User: The target is an HTH gntR-type domain-containing protein from Actinomycetes, and the binder is a nanobody.

Target sequence: MVERTGRAGYLQIADDLRERIRTGEMAPGSPLPSTARLAETYEVSLGVVKMAVGILRTEGLVVGQQGKGVFVREGAAPEPSGTSEDPLTEIRAALREQSRRIERLEATVAELGGRSASAKK

Starting design: QLQLVESGGGLVQAGGSMRLSCAASRNIQTYKVGWHRQAPGKQRELVAYINLNRIDYADSVKGRFTISRDNTKNTVYLQMNSLKVEDTAVYYCAAEDPLDGYTYWGQGTQVTVSS

Here is the predicted structure of the unmutated complex.
């Protein structure tokens, strides 16, 4: 039996997509994959995907366009230059974001090293 | 870009236990993560798999190996019990991004089971 220490599957999908939007991997104005594609790739039901996307819509990160699907809202991502049409700009933004994440992880590891004795609750 | 680092391999006696770790450079809680192994002269084979909803094992390891993850540490584990000489191989962690299907691989960790 796998121990249940994580969040429900639709929350985990929402977390994943939110992170990609915030890092610029999914650029403002770009489409999300279809509900069917997301359900297939995550191996979950259409309902689970709809709940995950619904959370992102409530948070203002995505918008629906009737008959066209769901899109990342134009103001959603942190600044990587603002265009997904320039592959070099996307690569540079991703590299910078990875560098910032590495720095934050190093800081977190230092804190966890100092707090590891207190995390036994 | 995702980086994966395996650790925990080494030499162990038959019947013993060992735990492998696959540390990821980002959260991979939605990724399709597998442990693969390749013995000398053999093809690489999937031995354990985990995604959001299911866990699968190869028949040869079922009941002896357990895959798990700790999303707070971005780490996937393979607990190997009742090890056999046949389990000797290089073990690789692979994580597939669900959105684009790209699979990231670690460099592998050697597991050697002595009789």
């Amino acid at each position: 039996m796998v121990e249940r220490t994580g969040r429900a599957g639709y929350l985990q999908i929402a977390d994943d997509l939110r992170e990609r939007i915030r890092t610029g991997e999914m650029a403002p104005g770009s489409p999300l994959p279809s509900t069917a594609r997301l359900a297939e790739t995550y191996e979950v039901s259409l309902g689970v995907v709809k709940m995950a996307v619904g959370i992102l819509r409530t948070e203002g990160l995505v918008v629906g366009q009737q008959g066209k699907g769901v899109f990342v809202r134009e103001g959603a991502a942190p600044e990587p230059s603002g265009t997904s049409e320039d592959p070099l700009t996307e690569i540079r933004a991703a590299l910078r974001e990875q560098s910032r994440r590495i720095e934050r992880l190093e800081a977190t590891v230092a804190e966890l090293g100092g707090r590891s004795a207190s995390a036994k609750k | 870009q995702l980086q994966l680092v395996e650790s925990g391999g080494g030499l162990v006696q038959a019947g013993g236990s060992m735990r492998l770790s696959c540390a990821a450079s980002r959260n991979i809680q939605t990724y399709k993560v597998g442990w693969h192994r390749q013995a000398p002269g053999k093809q690489r084979e999937l031995v354990a798999y985990i995604n959001l909803n299911r866990i699968d094992y190869a028949d040869s390891v079922k009941g002896r190996f357990t895959i798990s993850r700790d999303n707070t540490k971005n780490t996937v584990y393979l607990q190997m019990n009742s090890l056999k000489v046949e389990d000797t191989a290089v073990y690789y962690c692979a994580a597939e991004d669900p959105l684009d299907g790209y699979t990231y691989w670690g460099q592998g960790t050697q597991v050697t089971v002595s009789s």

How does this design sit on the target?

Advisor: All structures and outcomes here are predictions drawn from modeled interfaces, not measurements. Numbering runs sequentially along each chain, without an antibody scheme.

In CDR1, Gln29 and Thr30 lie against target Gln12, Thr30 hydrogen-bonds to target Asp16, and Arg26 forms a salt bridge with that aspartate. Binder Lys32 joins CDR2's Tyr49, Asn51, Asn53 and Arg54 around Glu43, on a target loop, while binder Leu52 rests on the neighboring helices. In CDR3, Asp97 pairs with target Arg20, and Pro98 and Leu99 cover target Tyr42.

User: What does Tyr31Asp/Leu52Ile/Ile55Arg/Leu99Thr do?

Advisor: This variant is predicted to be deleterious, so the start remains the running best. Binder Leu99 normally nestles against target Leu17, Arg20 and Tyr42, and threonine offers less nonpolar surface. However, no reliable pose emerges, and no single mutation can be blamed.

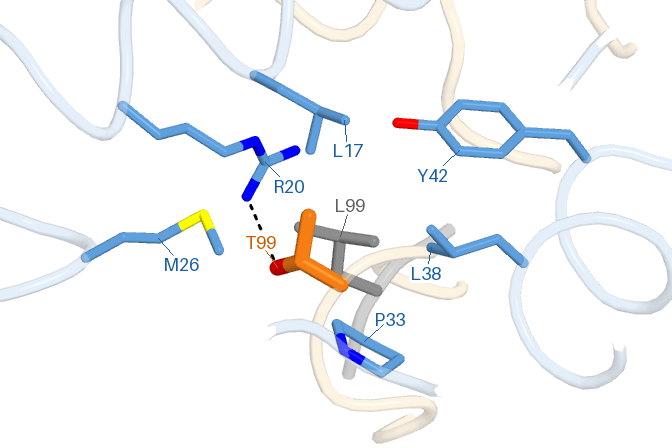
Leu99Thr is shown near target Leu17, Arg20 and Tyr42, with the old side chain gray, the new one orange and target residues blue. Throughout, dashed lines are the polar contacts of just the one model drawn; only those that persist from model to model count as bonds in the text.

User: What about Asp100Thr?

Advisor: It is predicted to be neutral and is not kept. The pose moves, but neither side chain at this CDR3 position makes a lasting contact with the target.

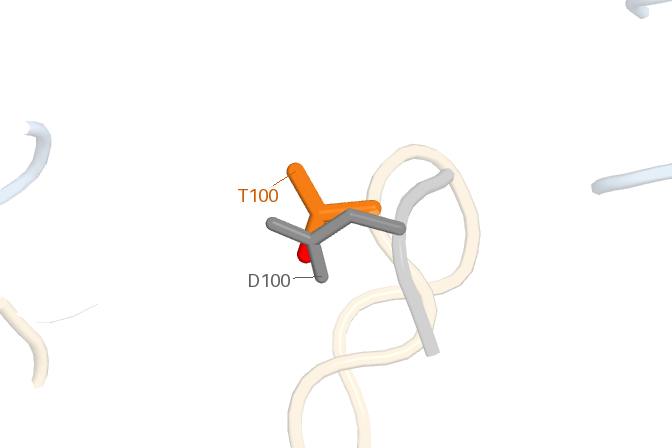
Asp100Thr is shown with the old binder overlaid on the new pose and no target residue near enough to draw.

User: And Tyr31Asp/Lys32Ala?

Advisor: The pair is computed to be strongly unfavorable, with no dependable pose. Binder Tyr31 only grazes the target, whereas Lys32 hydrogen-bonds to the backbone of target Thr41 and pairs with target Glu43. Alanine's side chain can do neither, a plausible cost, though the aspartate may contribute.

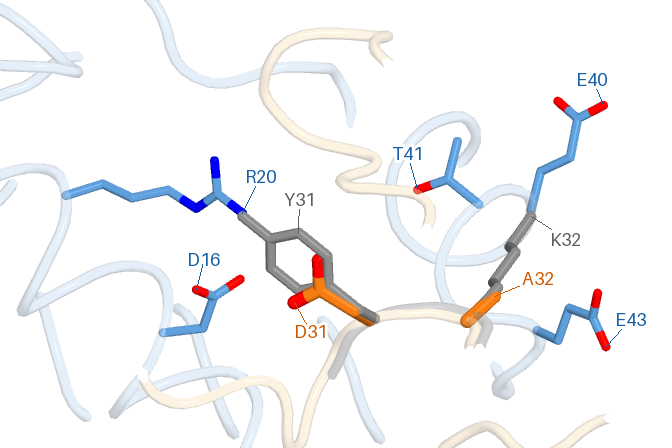
Tyr31Asp/Lys32Ala is overlaid on the earlier pose near target Asp16, Arg20, Thr41 and Glu43.

User: How does Leu52Ile fare alone?

Advisor: It is computed to be favorable and becomes the running best. Both side chains touch target Gln12 and Ile13, but as the binder resettles, isoleucine trades target Tyr42 for Gly9 and Val44. Branching nearer the backbone may fit this patch better while preserving hydrophobicity.

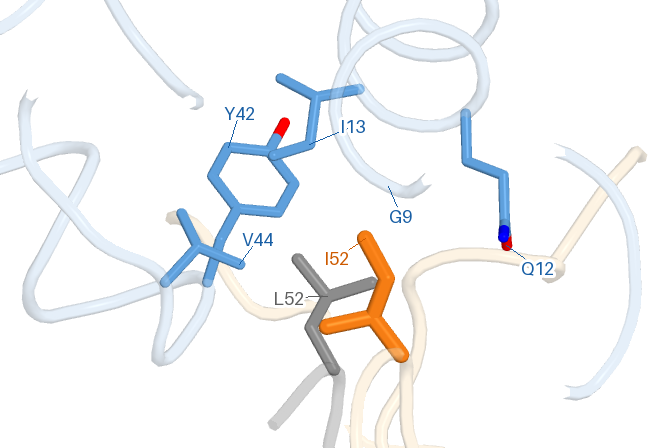
Leu52Ile is shown among target Gly9, Gln12, Ile13, Tyr42 and Val44.

User: What happens with Thr30Trp/Lys32Leu?

Advisor: This is predicted to be strongly deleterious, and the binder cannot be placed with confidence. Its Thr30 fits among target Gln12, Ile13, Asp16 and Tyr42, where tryptophan may be too large. Leucine also cannot replace the lysine's salt bridge to target Glu43.

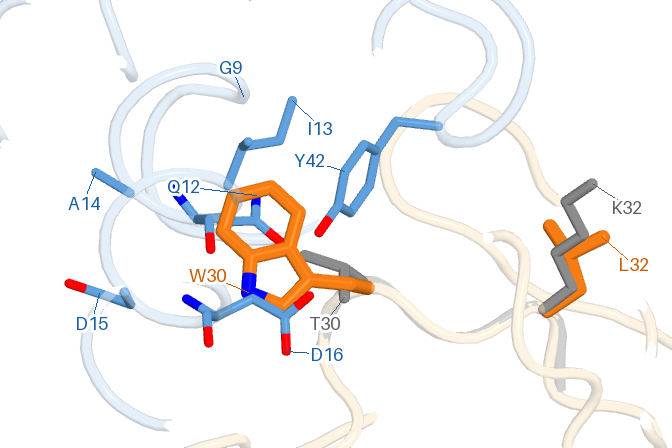
Thr30Trp/Lys32Leu is overlaid on the earlier pose near target Gln12, Ile13, Asp16 and Tyr42.

User: And Asn53Tyr?

Advisor: The mutation is computed to be unfavorable. Asparagine's hydrogen bond to the backbone of target Glu43 gives way to ring contact with target Val44. The pose changes and binder Ile52 loses target Gly9 and Gln12, suggesting that the ring disturbs its neighbor's fit.

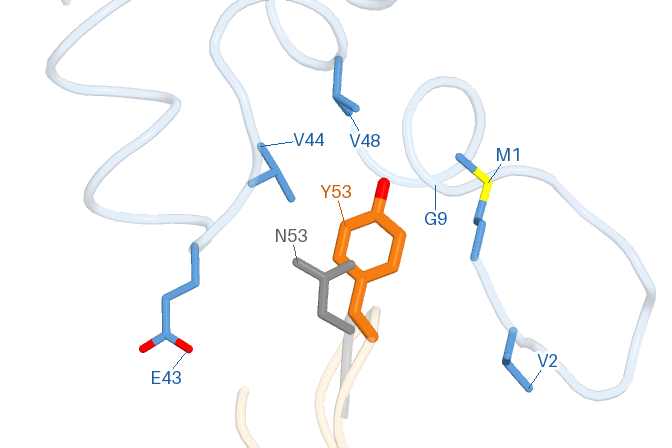
Asn53Tyr is shown near target Glu43 and Val44, with the old binder overlaid on the new pose.

User: What about Asn53Val?

Advisor: It too is predicted to be deleterious. Valine only brushes target Glu43 and Val44, without the hydrogen bond. Target Gln12 gains a bond from binder Arg69 but loses contact with binder Ile52. Hydrophobic replacements seem poorly suited to position 53.

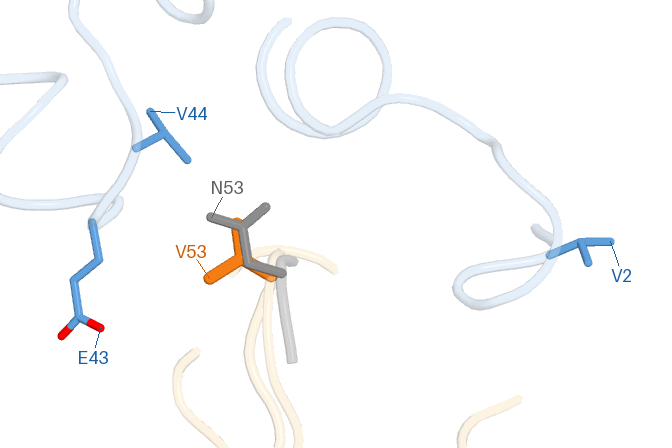
Asn53Val is shown beside target Val2, Glu43 and Val44.

User: How does Arg26Glu fare?

Advisor: Reversing this CDR1 charge is computed to be unfavorable. In the running best, the arginine sits near the similarly charged target Arg20, so an acid might seem a better neighbor. Yet glutamate finds no stable partner, the binder moves, and its Thr30 comes away from target Ile13. The contacts at position 26 itself do not explain the result.

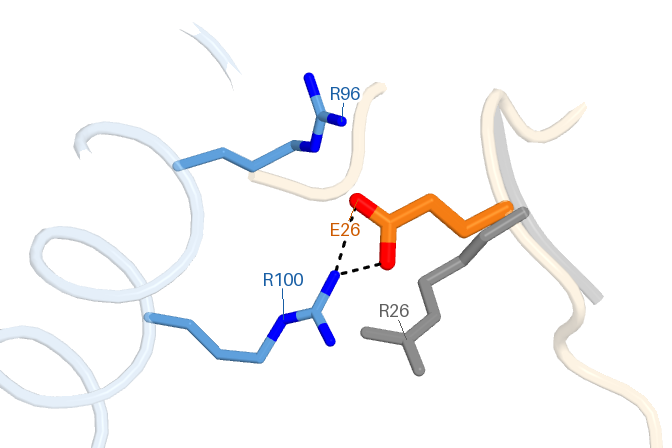
Arg26Glu is shown with target Arg96 and Arg100, the old binder overlaid on the new pose.

User: What does Arg26Gly/Tyr49Arg/Asn53Ser/Asp100Thr do?

Advisor: The combination is predicted to be beneficial, and all four mutations enter the running best. Binder Gly26 removes a positive charge near target Arg20. Binder Arg49 forms a salt bridge with target Glu43, which the tyrosine only grazes in the preceding design, and binder Ser53 preserves the bond to that residue's backbone. Binder Thr100 skims target Glu25. The pose adjusts, separating binder Gln29 from target Asp15 and binder Thr30 from target Ile13. Better charge matching may outweigh those losses, but the credit cannot be divided.

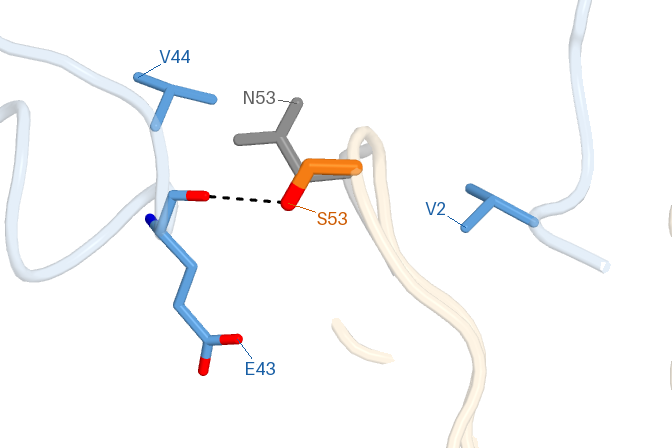
Asn53Ser is shown near target Val2, Glu43 and Val44, with the old binder overlaid on the new pose.

User: How about Tyr31Phe/Ile50Tyr/Asn51Asp/Tyr104Ala?

Advisor: This variant is computed to be strongly unfavorable and has no trustworthy pose. Of the four binder residues, only Asn51 has a firm contact, a hydrogen bond to target Glu43. Aspartate would put a negative charge beside that acid, which may repel it. The mutations at 50 and 104 could also unsettle the binder's own loops.

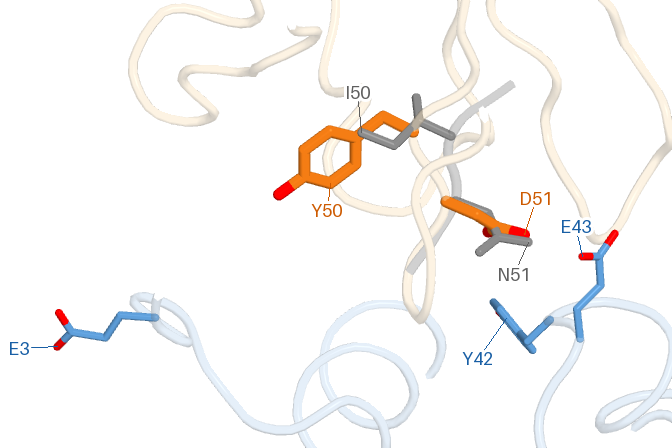
Asn51Asp and Ile50Tyr are shown near target Glu3, Tyr42 and Glu43.

User: And Lys32Leu/Ser53Val/Pro98Ser/Leu99Glu?

Advisor: Together they are predicted to be severely deleterious, leaving the binder's placement uncertain. The variant removes the polar side chains at 32 and 53 that face target Glu43. It also replaces the nonpolar pair over target Tyr42 with a hydroxyl and a charge, which are costly to bury. Either loss might be enough.

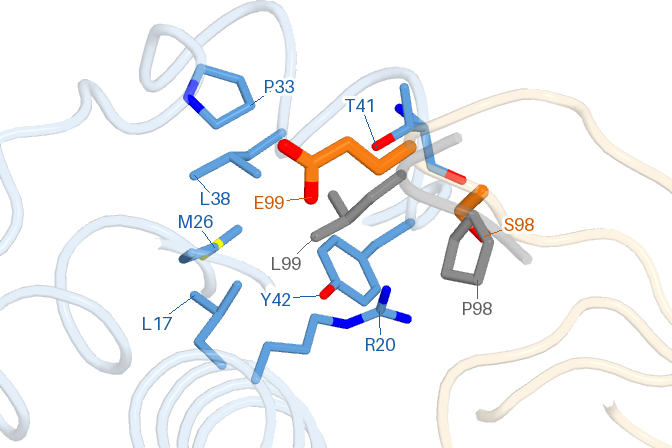
Leu99Glu and Pro98Ser are overlaid on the earlier pose near target Leu17, Arg20, Thr41 and Tyr42.

User: What happens with Arg49Tyr/Asn51Ala?

Advisor: The pair is computed to be favorable and is carried into the running best. Tyrosine returns to position 49, replacing the salt bridge with a hydrogen bond and close packing against target Glu43. Alanine gives up asparagine's bond to the same residue and merely brushes it. In the adjusted pose, binder Ile52 regains target Val44, while binder Ser53 loses its hydrogen bond.

Binder Lys32 and Arg54 already pair with target Glu43, so a snug fit may matter more here than additional polar partners. Neither mutation is tested alone.

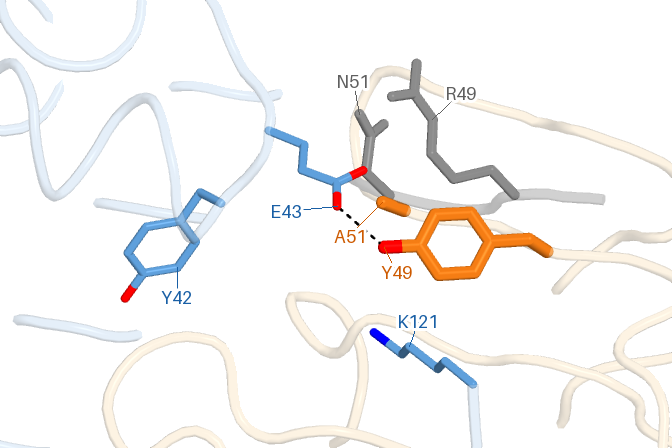
Arg49Tyr/Asn51Ala is shown near target Tyr42, Glu43 and Lys121.

User: What about Leu99Thr/Thr100Trp?

Advisor: It is predicted to be strongly deleterious. Threonine at 99 hydrogen-bonds to target Arg20 and Tyr42, tryptophan bonds to target Glu25, and both lean on target Met26. However, leucine's packing against target Tyr42 is gone, and binder Ile52 slips off target Val44. New hydrogen bonds must compete with water, so they may not repay the lost hydrophobic contact.

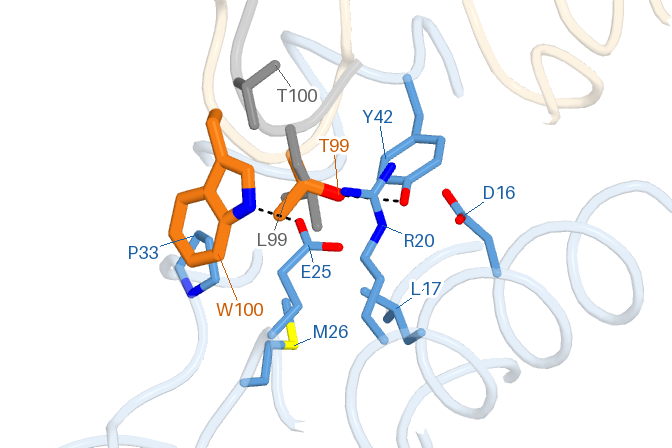
Leu99Thr/Thr100Trp is shown among target Arg20, Glu25, Met26 and Tyr42.

User: How does Tyr31Asp/Tyr49Lys/Ser53Val/Tyr102Asp fare?

Advisor: This set is computed to be unfavorable. Binder Lys49 forms a salt bridge with target Glu43, but binder Arg54 loses its own, and the changed pose brings binder Asp56 near that acid. Binder Pro98 also loses its backbone bond to target Thr41. Added packing by binder Ala51 and Ile52 apparently does not compensate. The other three mutated positions touch the target lightly at most, before or after.

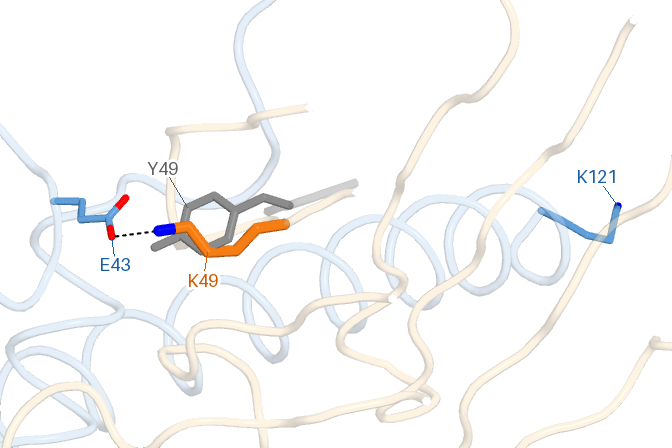
Tyr49Lys is shown near target Glu43 and Lys121.

User: And Gln29Phe/Ser53Gly/Arg54Lys/Tyr102Gln?

Advisor: The variant is predicted to be highly deleterious. Phenylalanine lies on target Gln12 as glutamine does, and contacts at 53 and 102 change little. Lysine at 54 keeps the charge but fails to reproduce arginine's salt bridge to target Glu43, perhaps because it is shorter and lacks the broad guanidinium group. The bond from binder Pro98 to target Thr41 again disappears as the pose moves. Which mutation matters most is unresolved.

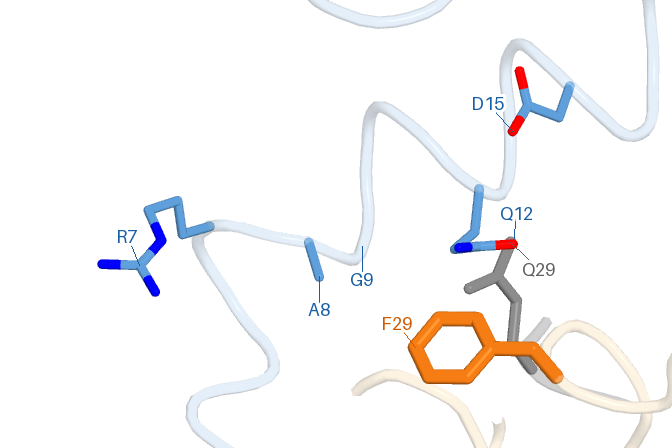
Gln29Phe is shown near target Arg7, Gly9, Gln12 and Asp15.

User: What does Lys32Thr/Arg54Leu/Pro98Tyr/Tyr102Phe do?

Advisor: It is computed to be very unfavorable, and no credible pose results. Both positive side chains that pair with target Glu43 are removed, and a large ring replaces the compact proline beside target Thr41 and Tyr42. These seem likelier causes than the mild change at peripheral position 102.

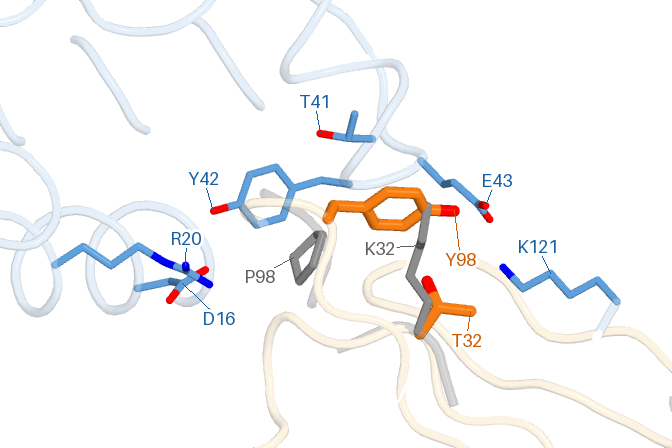
Pro98Tyr and Lys32Thr are overlaid on the earlier pose near target Arg20, Thr41, Tyr42 and Glu43.

User: How about Tyr31Leu/Ser53Gly/Pro98Ala/Thr103Ser?

Advisor: These mutations are predicted to be strongly deleterious. Alanine at 98 touches target Thr41 but has neither proline's backbone bond to it nor its contact with target Tyr42. Binder Lys32 also loses its bond to target Thr41, although binder Arg54 and Leu99 gain some packing. Proline's rigid ring may hold CDR3 in a suitable shape. The other three positions make little or no contact but could affect loop conformation.

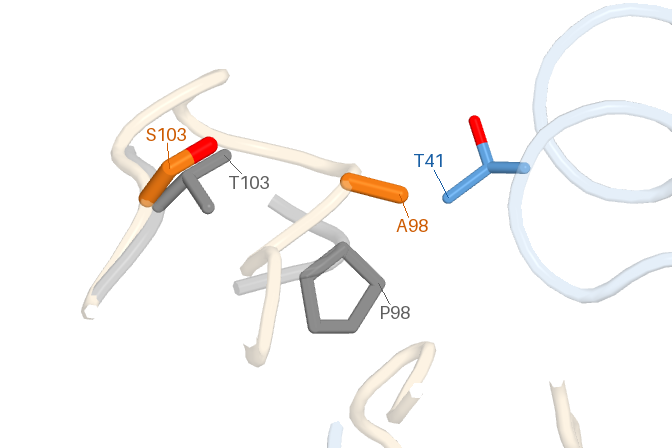
Pro98Ala and Thr103Ser are shown with target Thr41, the old binder overlaid on the new pose.

User: What about Lys32Gln?

Advisor: On its own, this mutation is computed to be strongly unfavorable. The pose moves, yet glutamine still bonds to the backbone of target Thr41 and rests against target Glu43. What it lacks is the salt bridge. That points to positive charge as the key property at 32, consistent with the poor predictions for variants carrying alanine, leucine or threonine there.

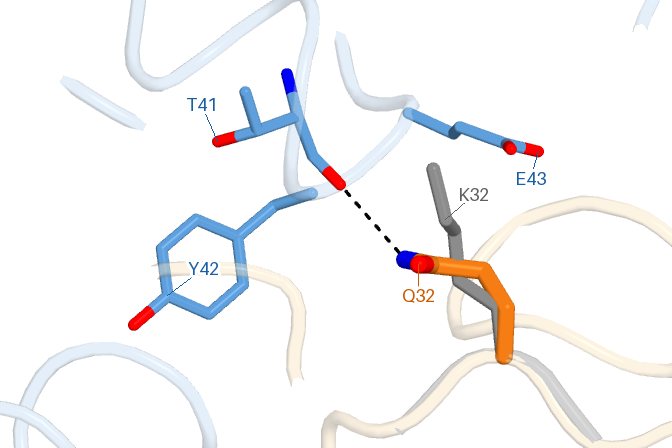
Lys32Gln is shown near target Thr41, Tyr42 and Glu43, with the old binder overlaid on the new pose.

User: And Pro98Trp?

Advisor: It is predicted to be severely deleterious, with no reliable placement of the binder. Tryptophan is probably too bulky for proline's spot against target Thr41 and Tyr42, and it releases the backbone constraint. Since variants with the smaller alanine and serine also fare badly, proline's shape likely matters as well as its size.

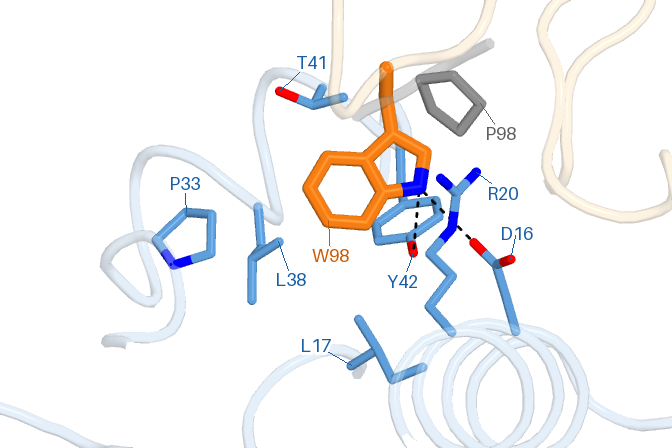
Pro98Trp is shown among target Leu17, Arg20, Leu38, Thr41 and Tyr42.

User: Which design is best overall, and what does this target want from a binder?

Advisor: The best is the running best reached with Arg49Tyr/Asn51Ala.

Final design: QLQLVESGGGLVQAGGSMRLSCAASGNIQTYKVGWHRQAPGKQRELVAYIAISRIDYADSVKGRFTISRDNTKNTVYLQMNSLKVEDTAVYYCAAEDPLTGYTYWGQGTQVTVSS

Relative to the start it carries Arg26Gly/Asn51Ala/Leu52Ile/Asn53Ser/Asp100Thr, with position 49 back at tyrosine. It is predicted to bind far better than the start, and its interface is modeled with confidence.

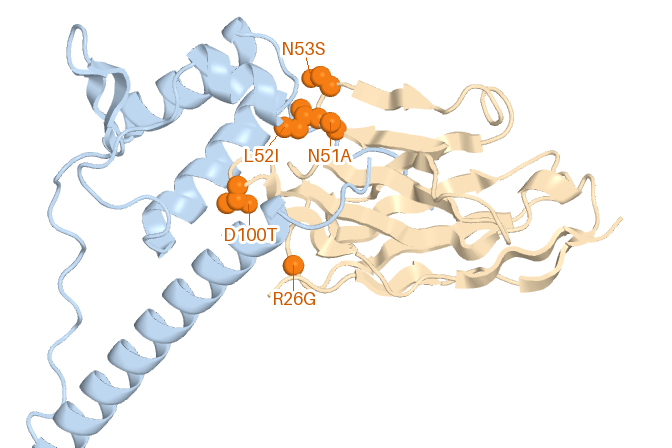
The whole final complex is shown with the target pale blue, the binder pale orange and side chains that differ from the start as orange spheres.

The predictions favor a binder that holds target Glu43 with a positive Lys32 and Arg54, supported by Tyr49 with a small Ala51 nearby. They also favor compact nonpolar contacts: binder Ile52 against target Ile13 and Val44, and binder Pro98 and Leu99 over target Tyr42. Around these, binder Thr30 bonds to target Asp16, while binder Asp97 and Glu96 pair with target Arg20 and Lys121, respectively, though neither acid is tested by mutation. A small polar residue appears to suit position 53, and position 100 accepts aspartate or threonine.

The predictions argue most directly against neutralizing Lys32, putting a bulky ring at 98, placing valine or tyrosine at 53, and placing glutamate at 26. Combined variants also caution against a polar residue at 99, a large one at 30, an acid at 51 and replacing Arg54. Extra hydrogen bonds or salt bridges are not favored when they displace the contacts around target Thr41, Tyr42 and Glu43.